# Shaping a nanobody against the phosphocarrier protein HPr

The target is HPr, a phosphocarrier protein from a Planctomycetota bacterium.

Target sequence: MELRRTVHVVNEQGLHARPCHAVVAMALEYLAELSVCHGEYQVNGKSILSLMTLNAPQGTELLLVASGADAAQLLDVLEDLFRAGFAIGES

Starting nanobody: QVQLVESGGGLVQPGGSLRLSCAASGIDFSGSYPGWYRQAPGKQRELVARSLISGSTDYADSVKGRFTISRDNDKSTVYLQMNSLKPEDTAVYYCNIQKLLGGDYSVLNSWGQGTQVTVSS

A model of the two together, with the target as the first chain:
Amino acid sequence: MELRRTVHVVNEQGLHARPCHAVVAMALEYLAELSVCHGEYQVNGKSILSLMTLNAPQGTELLLVASGADAAQLLDVLEDLFRAGFAIGES
Amino acid sequence: QVQLVESGGGLVQPGGSLRLSCAASGIDFSGSYPGWYRQAPGKQRELVARSLISGSTDYADSVKGRFTISRDNDKSTVYLQMNSLKPEDTAVYYCNIQKLLGGDYSVLNSWGQGTQVTVSS
């Protein structure tokens, strides 16, 4: 079953290399397939290079599309990362 | 090393309540996604509840309204309050933490050893 979730790019610098890496690193912890769409343009959400081609600035609306046993959990954590503007805690 | 220790499981009658605790050591809870999963014999592990950094929570449909997750970042502890327990809630309950580490872009994904919850008359 394919699940969909709309997210917004809220961080000032947009979907640049650091947020793309965060998306991929987190998505790789899940079995679900992930695609990220900007309009009709769709890329593999588990590929840093593919995500960077979106070049999505602040304010961009993206559609996350996931399928697999843990797709809902993946979408929930990714939505949370986008909502937080990719602010990552330090260890 | 990161360690997760669950406590609070046990045997309870239907309709009863239990409170699970998971104390983490070796990790700061801020910016993490602590949660509870459960696994009954012969079934796959399933999400029960997960706390998000935005303040939102994920609940399995089967536990909504009955279970409440909460966290205490200062104590690096996550809790699961389980009310109105049913026999189908019988399972081993596992604490899990996911955290994206900014320094090397790795993900910490740690599990506890589990605590048994049995709901039986």

The site is largely helical. It combines nonpolar target residues (Ala22, Ala25, Met26, Val77, Leu81) with acidic ones (Glu29, Asp76, Asp80), bordered by loops carrying Tyr30 and Ile88. Numbering is sequential along each chain, without an antibody scheme. All structures and outcomes here are model predictions, and experiments might disagree.

## 1. Gln98→Leu/Val107→Ile

In the binder's CDR3, Gln98 hydrogen-bonds to target Tyr30, and Val107 rests against target Ala25 and Glu29. What do these two mutations do?

Result: They are predicted to stabilize the complex, and the mutant becomes the running best. The pose shifts, with Leu98 meeting target Met26 and Glu29, and Ile107 covering His21, Ala22 and Ala25. Binder Tyr37 gains a hydrogen bond to the target's Glu29 backbone, while binder Arg50 loses one to Gln73. Added nonpolar packing probably suits this helix.

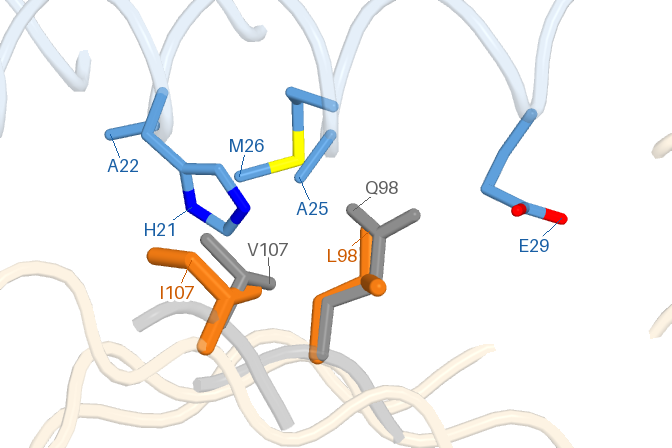
Gln98→Leu/Val107→Ile near target Ala25, Met26 and Glu29, old binder overlaid on the new pose, with old side chains gray, new ones orange and target residues blue. These views use one predicted model apiece and draw its polar contacts as dashes; a bond that most other predictions lack is treated as absent in the text.

## 2. Tyr33→His/Tyr59→Asn

CDR1's Tyr33 lies against target Met26 and Val77 and hydrogen-bonds to Asp80. CDR2's Tyr59 bonds through its backbone to target Gln73. How do smaller polar residues fare?

Result: The predicted effect is strongly negative, and no reliable pose emerges. Histidine may be too short and polar to replace Tyr33, but either mutation could be responsible.

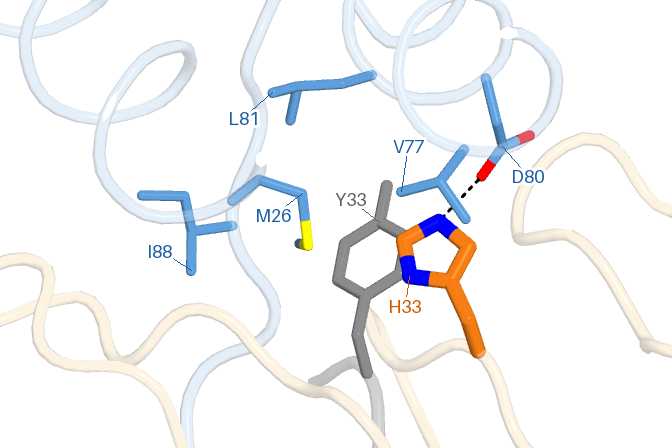
Tyr33→His beside target Met26, Val77 and Asp80.

## 3. Gly102→Glu/Ser106→Gly

Both CDR3 residues only graze target Arg18. Does changing them matter?

Result: The mutant is expected to be a stronger binder and becomes the running best. Neither new residue makes a lasting target contact, and binder Tyr105 leaves target Arg18. The contacts do not explain the gain; loop shape might.

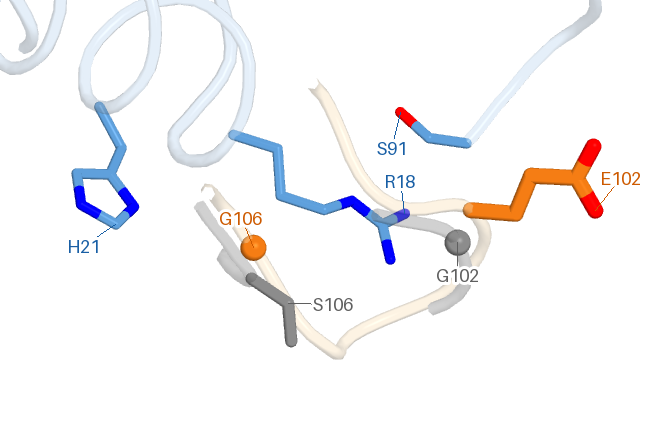
Gly102→Glu/Ser106→Gly with target Arg18 and His21.

## 4. Tyr33→Phe/Ser54→Arg

Binder Tyr33 now hydrogen-bonds to target Asp80 and the Leu81 backbone. CDR2's Ser54 bonds to Asp80 through both backbone and side chain. What follows from replacing both?

Result: This is expected to hurt greatly. Phe33 keeps the packing but loses both hydrogen bonds. Arg54 keeps its backbone bond and lies along target Asp80 and Arg83. Binder Tyr37, Leu47 and Arg50 lose contacts with target Glu29 and Tyr30. The missing tyrosine hydroxyl is a plausible cause, though untested alone.

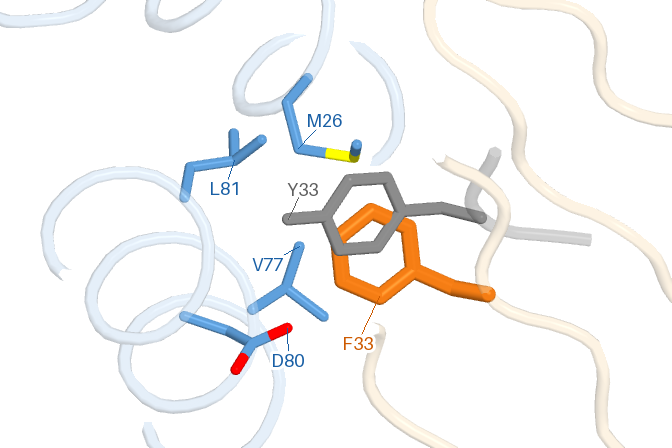
Tyr33→Phe beside target Asp80 and Leu81.

## 5. Asp104→Glu/Asn109→Leu

In CDR3, Asp104 brushes target Arg18, and Asn109 hydrogen-bonds to target Glu29. What is the effect of this pair?

Result: Predicted binding is about unchanged, and the running best stays. Glu104 remains peripheral, and Leu109 rests against Glu29. Binder Asn96 picks up a hydrogen bond to that glutamate, perhaps compensating.

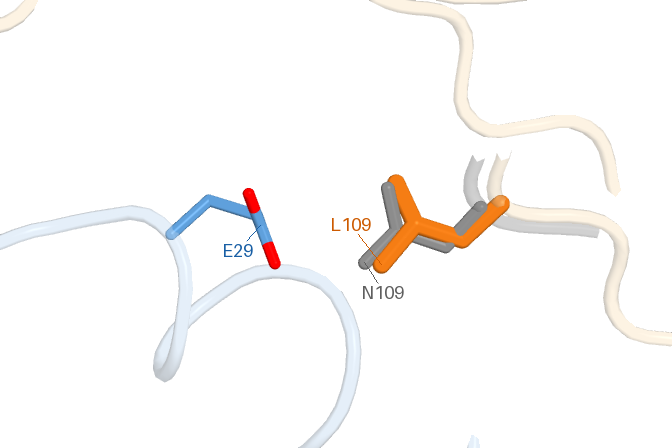
Asn109→Leu beside target Glu29.

## 6. Tyr33→Val/Leu52→Ile

Binder Tyr33 and CDR2's Leu52 both cover target Val77 and Asp80. How do beta-branched replacements compare?

Result: The mutant is far inferior by the score and has no dependable pose. Valine lacks both ring and hydroxyl, which probably matters, although Ile52 may also fit poorly.

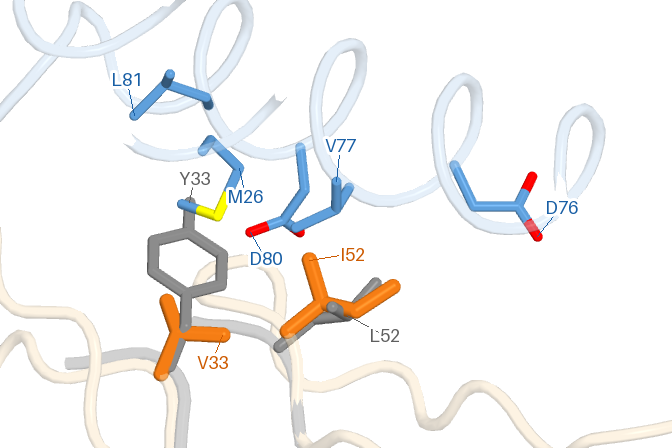
Tyr33→Val/Leu52→Ile overlaid on the earlier pose, near target Met26, Val77 and Asp80.

## 7. Arg50→Pro

CDR2's Arg50 hydrogen-bonds to target Tyr30. What does proline do here?

Result: It is predicted to destabilize the complex severely, leaving the pose uncertain. Proline cannot donate that bond and may also distort the binder's strand.

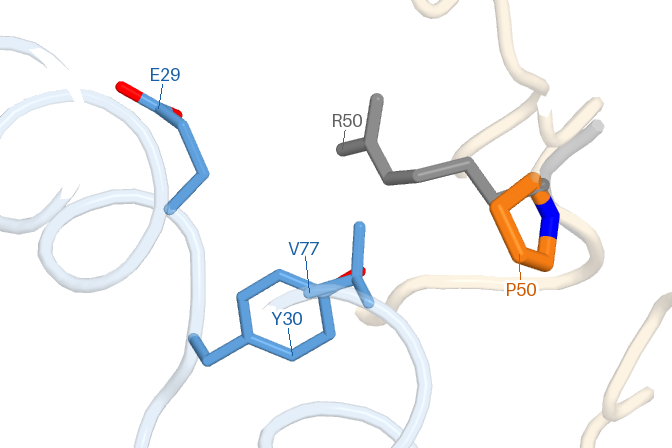
Arg50→Pro overlaid on the earlier pose, near target Glu29 and Tyr30.

## 8. Asn109→Arg

Binder Asn109 offers target Glu29 a neutral hydrogen bond. How does a positive partner compare?

Result: The mutant is expected to be a much weaker binder. Arg109 lies against Glu29 and forms a salt bridge, so the contacts do not explain the loss. Confining a long, charged side chain may cost more than the pairing returns.

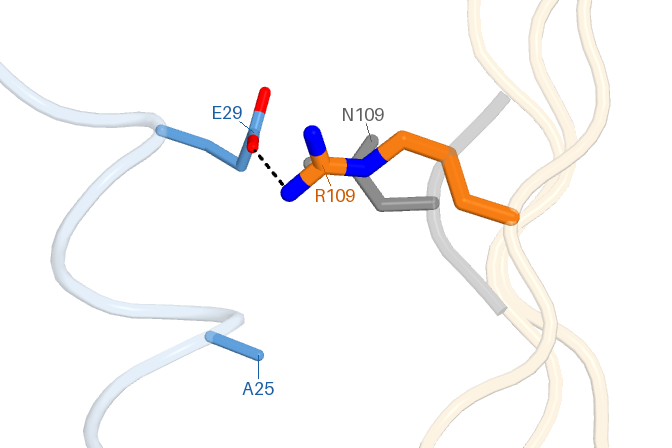
Asn109→Arg with target Ala25 and Glu29.

## 9. Leu52→Ala/Ile53→Val

Binder Leu52 contacts target Val77 and Asp80, while the backbone of binder Ile53 bonds to Asp80. What happens when both shrink?

Result: The predicted effect is sharply negative, with no trustworthy pose. Alanine probably leaves a gap over Val77, though this pair alone cannot assign the cause.

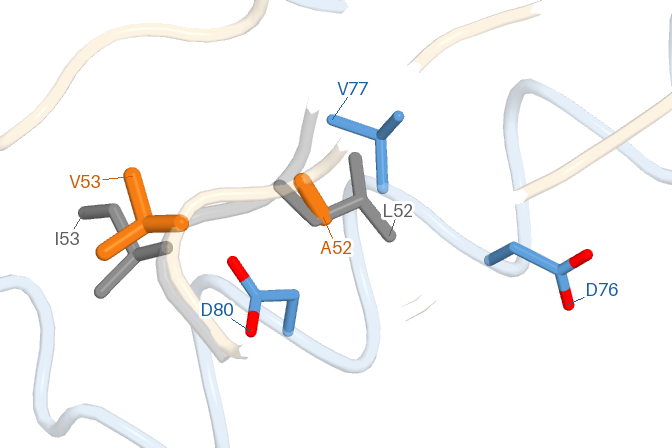
Leu52→Ala/Ile53→Val near target Val77 and Asp80.

## 10. Leu98→Gln

Binder Leu98 sits against target Met26 and Glu29. What does restoring glutamine do?

Result: It is expected to hurt substantially. Gln98 touches only Met26 and does not regain its bond to target Tyr30. This single mutation supports Leu98's value, probably as nonpolar cover for the helix.

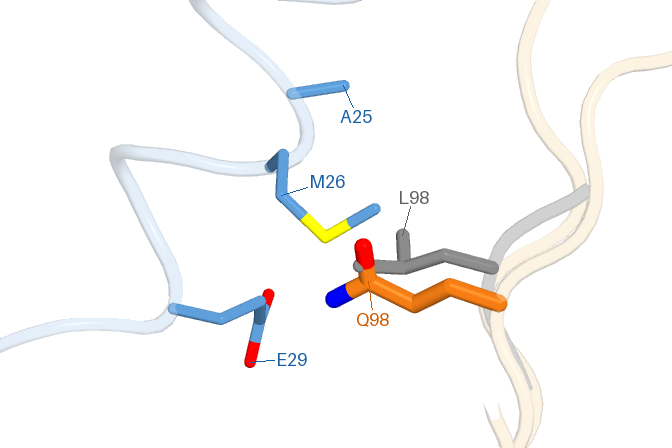
Leu98→Gln beside target Met26 and Glu29.

## 11. Ile53→Val

Binder Ile53 reaches target Asp80 through its backbone. What does this mutation do alone?

Result: The predicted effect is neutral, so the running best keeps isoleucine. Val53 preserves the backbone bond, which points to Leu52→Ala as the main problem in mutant 9.

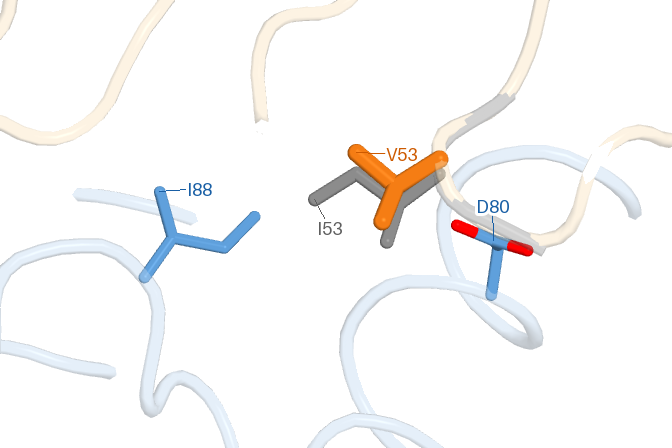
Ile53→Val with target Asp80 and Ile88.

## 12. Ser54→Tyr

Binder Ser54 makes two hydrogen bonds to target Asp80. How does an aromatic ring fare?

Result: The mutant is about level by the score and is not adopted. Tyr54 retains the backbone bond and lies along target Asp80, Arg83 and Ala84. That packing may offset the lost side-chain bond.

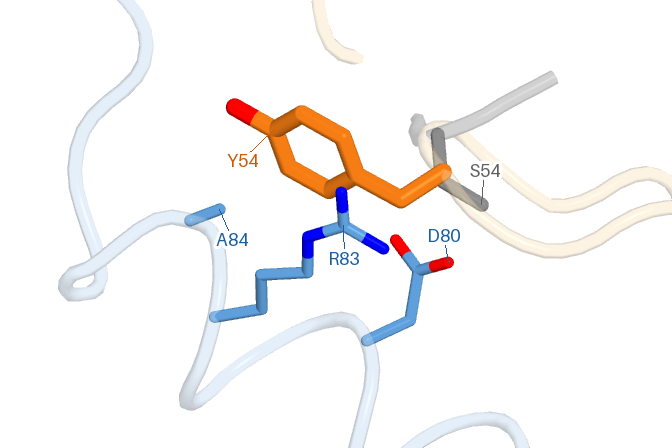
Ser54→Tyr with target Asp80, Arg83 and Ala84.

## 13. Ser54→Leu/Leu100→Tyr

Binder Ser54 bonds to target Asp80, and CDR3's Leu100 touches target Ala22 and Leu81. What comes of enlarging both?

Result: The pair is predicted to destabilize the complex greatly. Leu54 makes the same contacts as Tyr54 did. Tyr100 hydrogen-bonds to target His21 and meets Ala22, Ala25 and Ile88, but leaves Leu81. The pose shifts, and despite new CDR3 contacts, binder Tyr37, Leu47 and Arg50 lose theirs with target Glu29 and Tyr30. Since position 54 tolerates bulk, Tyr100 is the likelier cause.

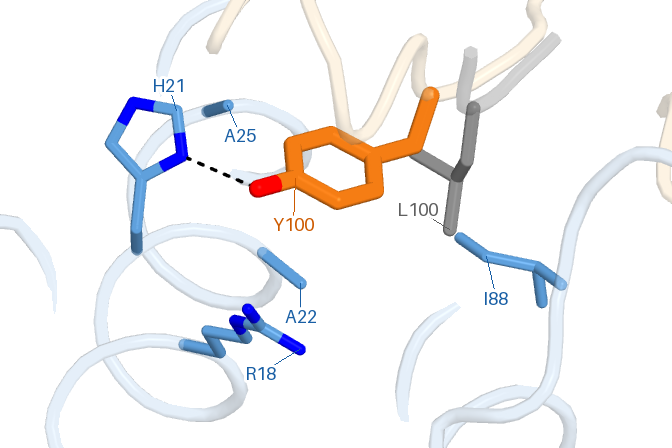
Leu100→Tyr near target His21, Ala22 and Ile88, with the old binder overlaid on the new pose.

## 14. Ser54→Pro/Leu98→Ser

Binder Ser54 bonds to target Asp80, and binder Leu98 covers target Met26 and Glu29. What do proline and serine do?

Result: Much weaker binding is expected, and the pose is unresolved. Proline lacks the backbone NH for bonding to Asp80, and serine offers little nonpolar surface. Either could account for the loss.

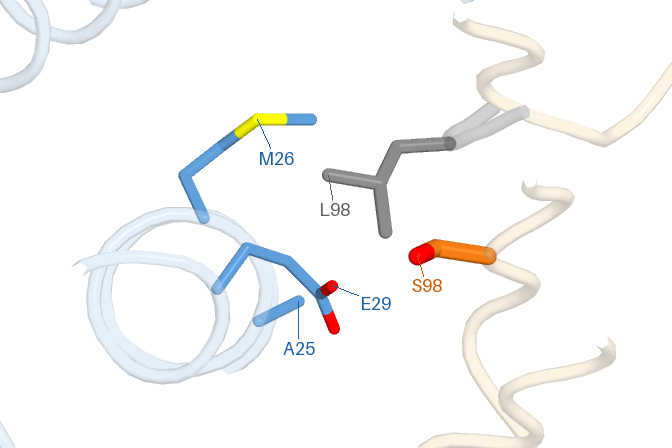
Leu98→Ser near target Met26 and Glu29.

## 15. Ile107→Met

Binder Ile107 contacts target His21, Ala22 and Ala25. How does an unbranched side chain compare?

Result: It is expected to help, and the mutant becomes the running best. Met107 keeps both alanines and trades His21 for target Leu81, probably because its flexible chain reaches further between the helices. Framework Arg45 also gains a salt bridge to target Glu29.

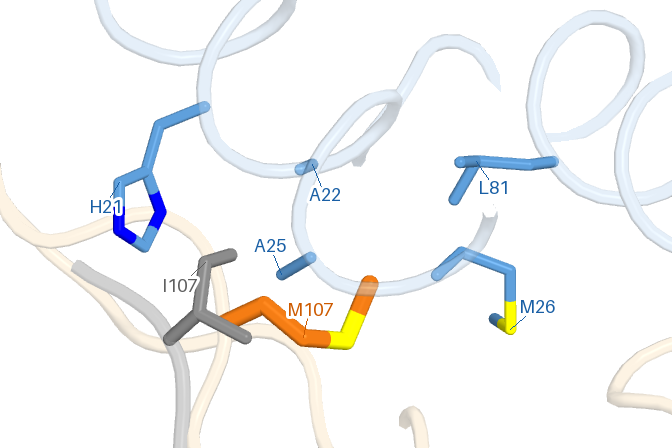
Ile107→Met with target Ala22, Ala25 and Leu81.

## 16. Tyr33→Phe/Leu98→Gly

Both binder residues touch target Met26, and Tyr33 also bonds to Asp80 and Leu81. What happens when they are trimmed?

Result: The mutant is markedly inferior by the score. Phe33 loses both hydrogen bonds and its Met26 contact, while Gly98 scarcely reaches Met26. Uncovering that methionine probably adds to the cost of the lost bonds.

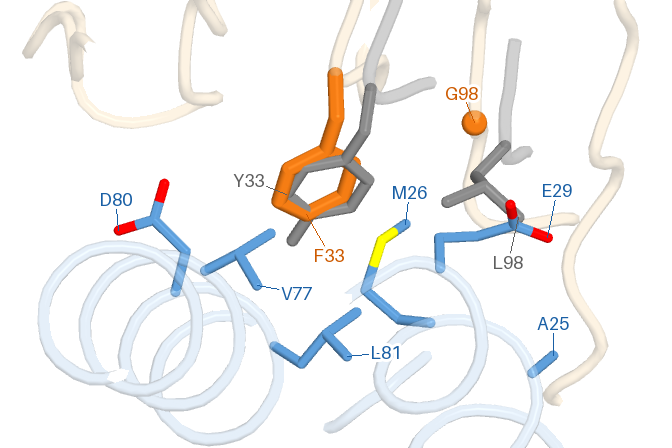
Tyr33→Phe/Leu98→Gly around target Met26, Asp80 and Leu81.

## 17. Leu98→Glu/Asn109→His

Binder Leu98 rests against target Met26 and Glu29, and binder Asn109 bonds to Glu29. What does this pair do?

Result: The predicted effect is heavily negative, and no convincing pose appears. Glu98 would put negative charge beside Glu29, a likely penalty, though His109 may contribute.

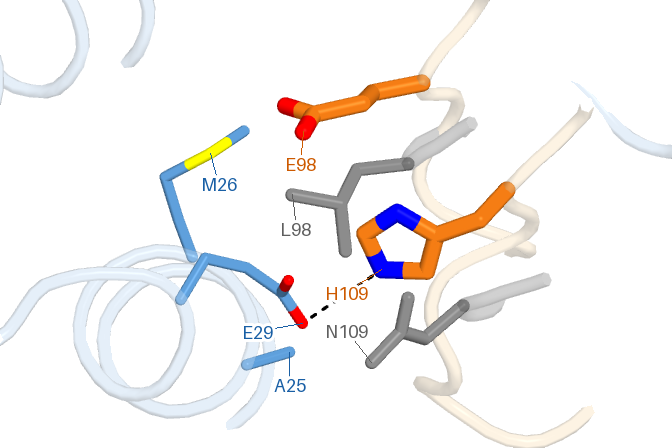
Leu98→Glu/Asn109→His near target Met26 and Glu29.

## The final design

Mutant 15 is the overall best, predicted to bind far better than the start, with a confidently modelled interface. It carries Gln98→Leu/Gly102→Glu/Ser106→Gly/Val107→Met.

Final sequence: QVQLVESGGGLVQPGGSLRLSCAASGIDFSGSYPGWYRQAPGKQRELVARSLISGSTDYADSVKGRFTISRDNDKSTVYLQMNSLKPEDTAVYYCNILKLLEGDYGMLNSWGQGTQVTVSS

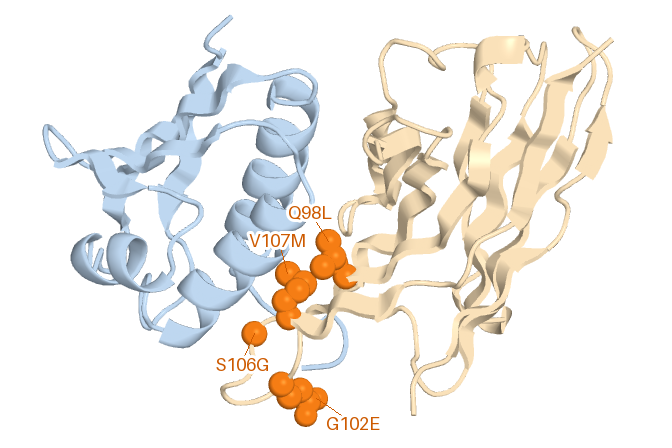
The final complex, target pale blue and binder pale orange, with side chains changed from the start as orange spheres.

## What this target wants

The predictions favor nonpolar CDR3 side chains over the target's helices: Leu98 on Met26, and flexible Met107 reaching Ala22, Ala25 and Leu81. Leu100 is probably best kept too.

Around target Val77 and Asp80, they favor binder Tyr33 with its ring and hydroxyl, Leu52 for packing, and backbone hydrogen bonds from positions 53 and 54. Every mutant replacing Tyr33 or Leu52 fares much worse, though always with a second mutation. Valine at 53 and tyrosine at 54 are tolerated.

At target Glu29 and Tyr30, they favor keeping binder Arg50 and a neutral residue at 109, asparagine or perhaps leucine. They disfavor proline at 50, arginine at 109, and polar or tiny residues at 98. A new salt bridge or extra contacts alone do not ensure better predicted binding.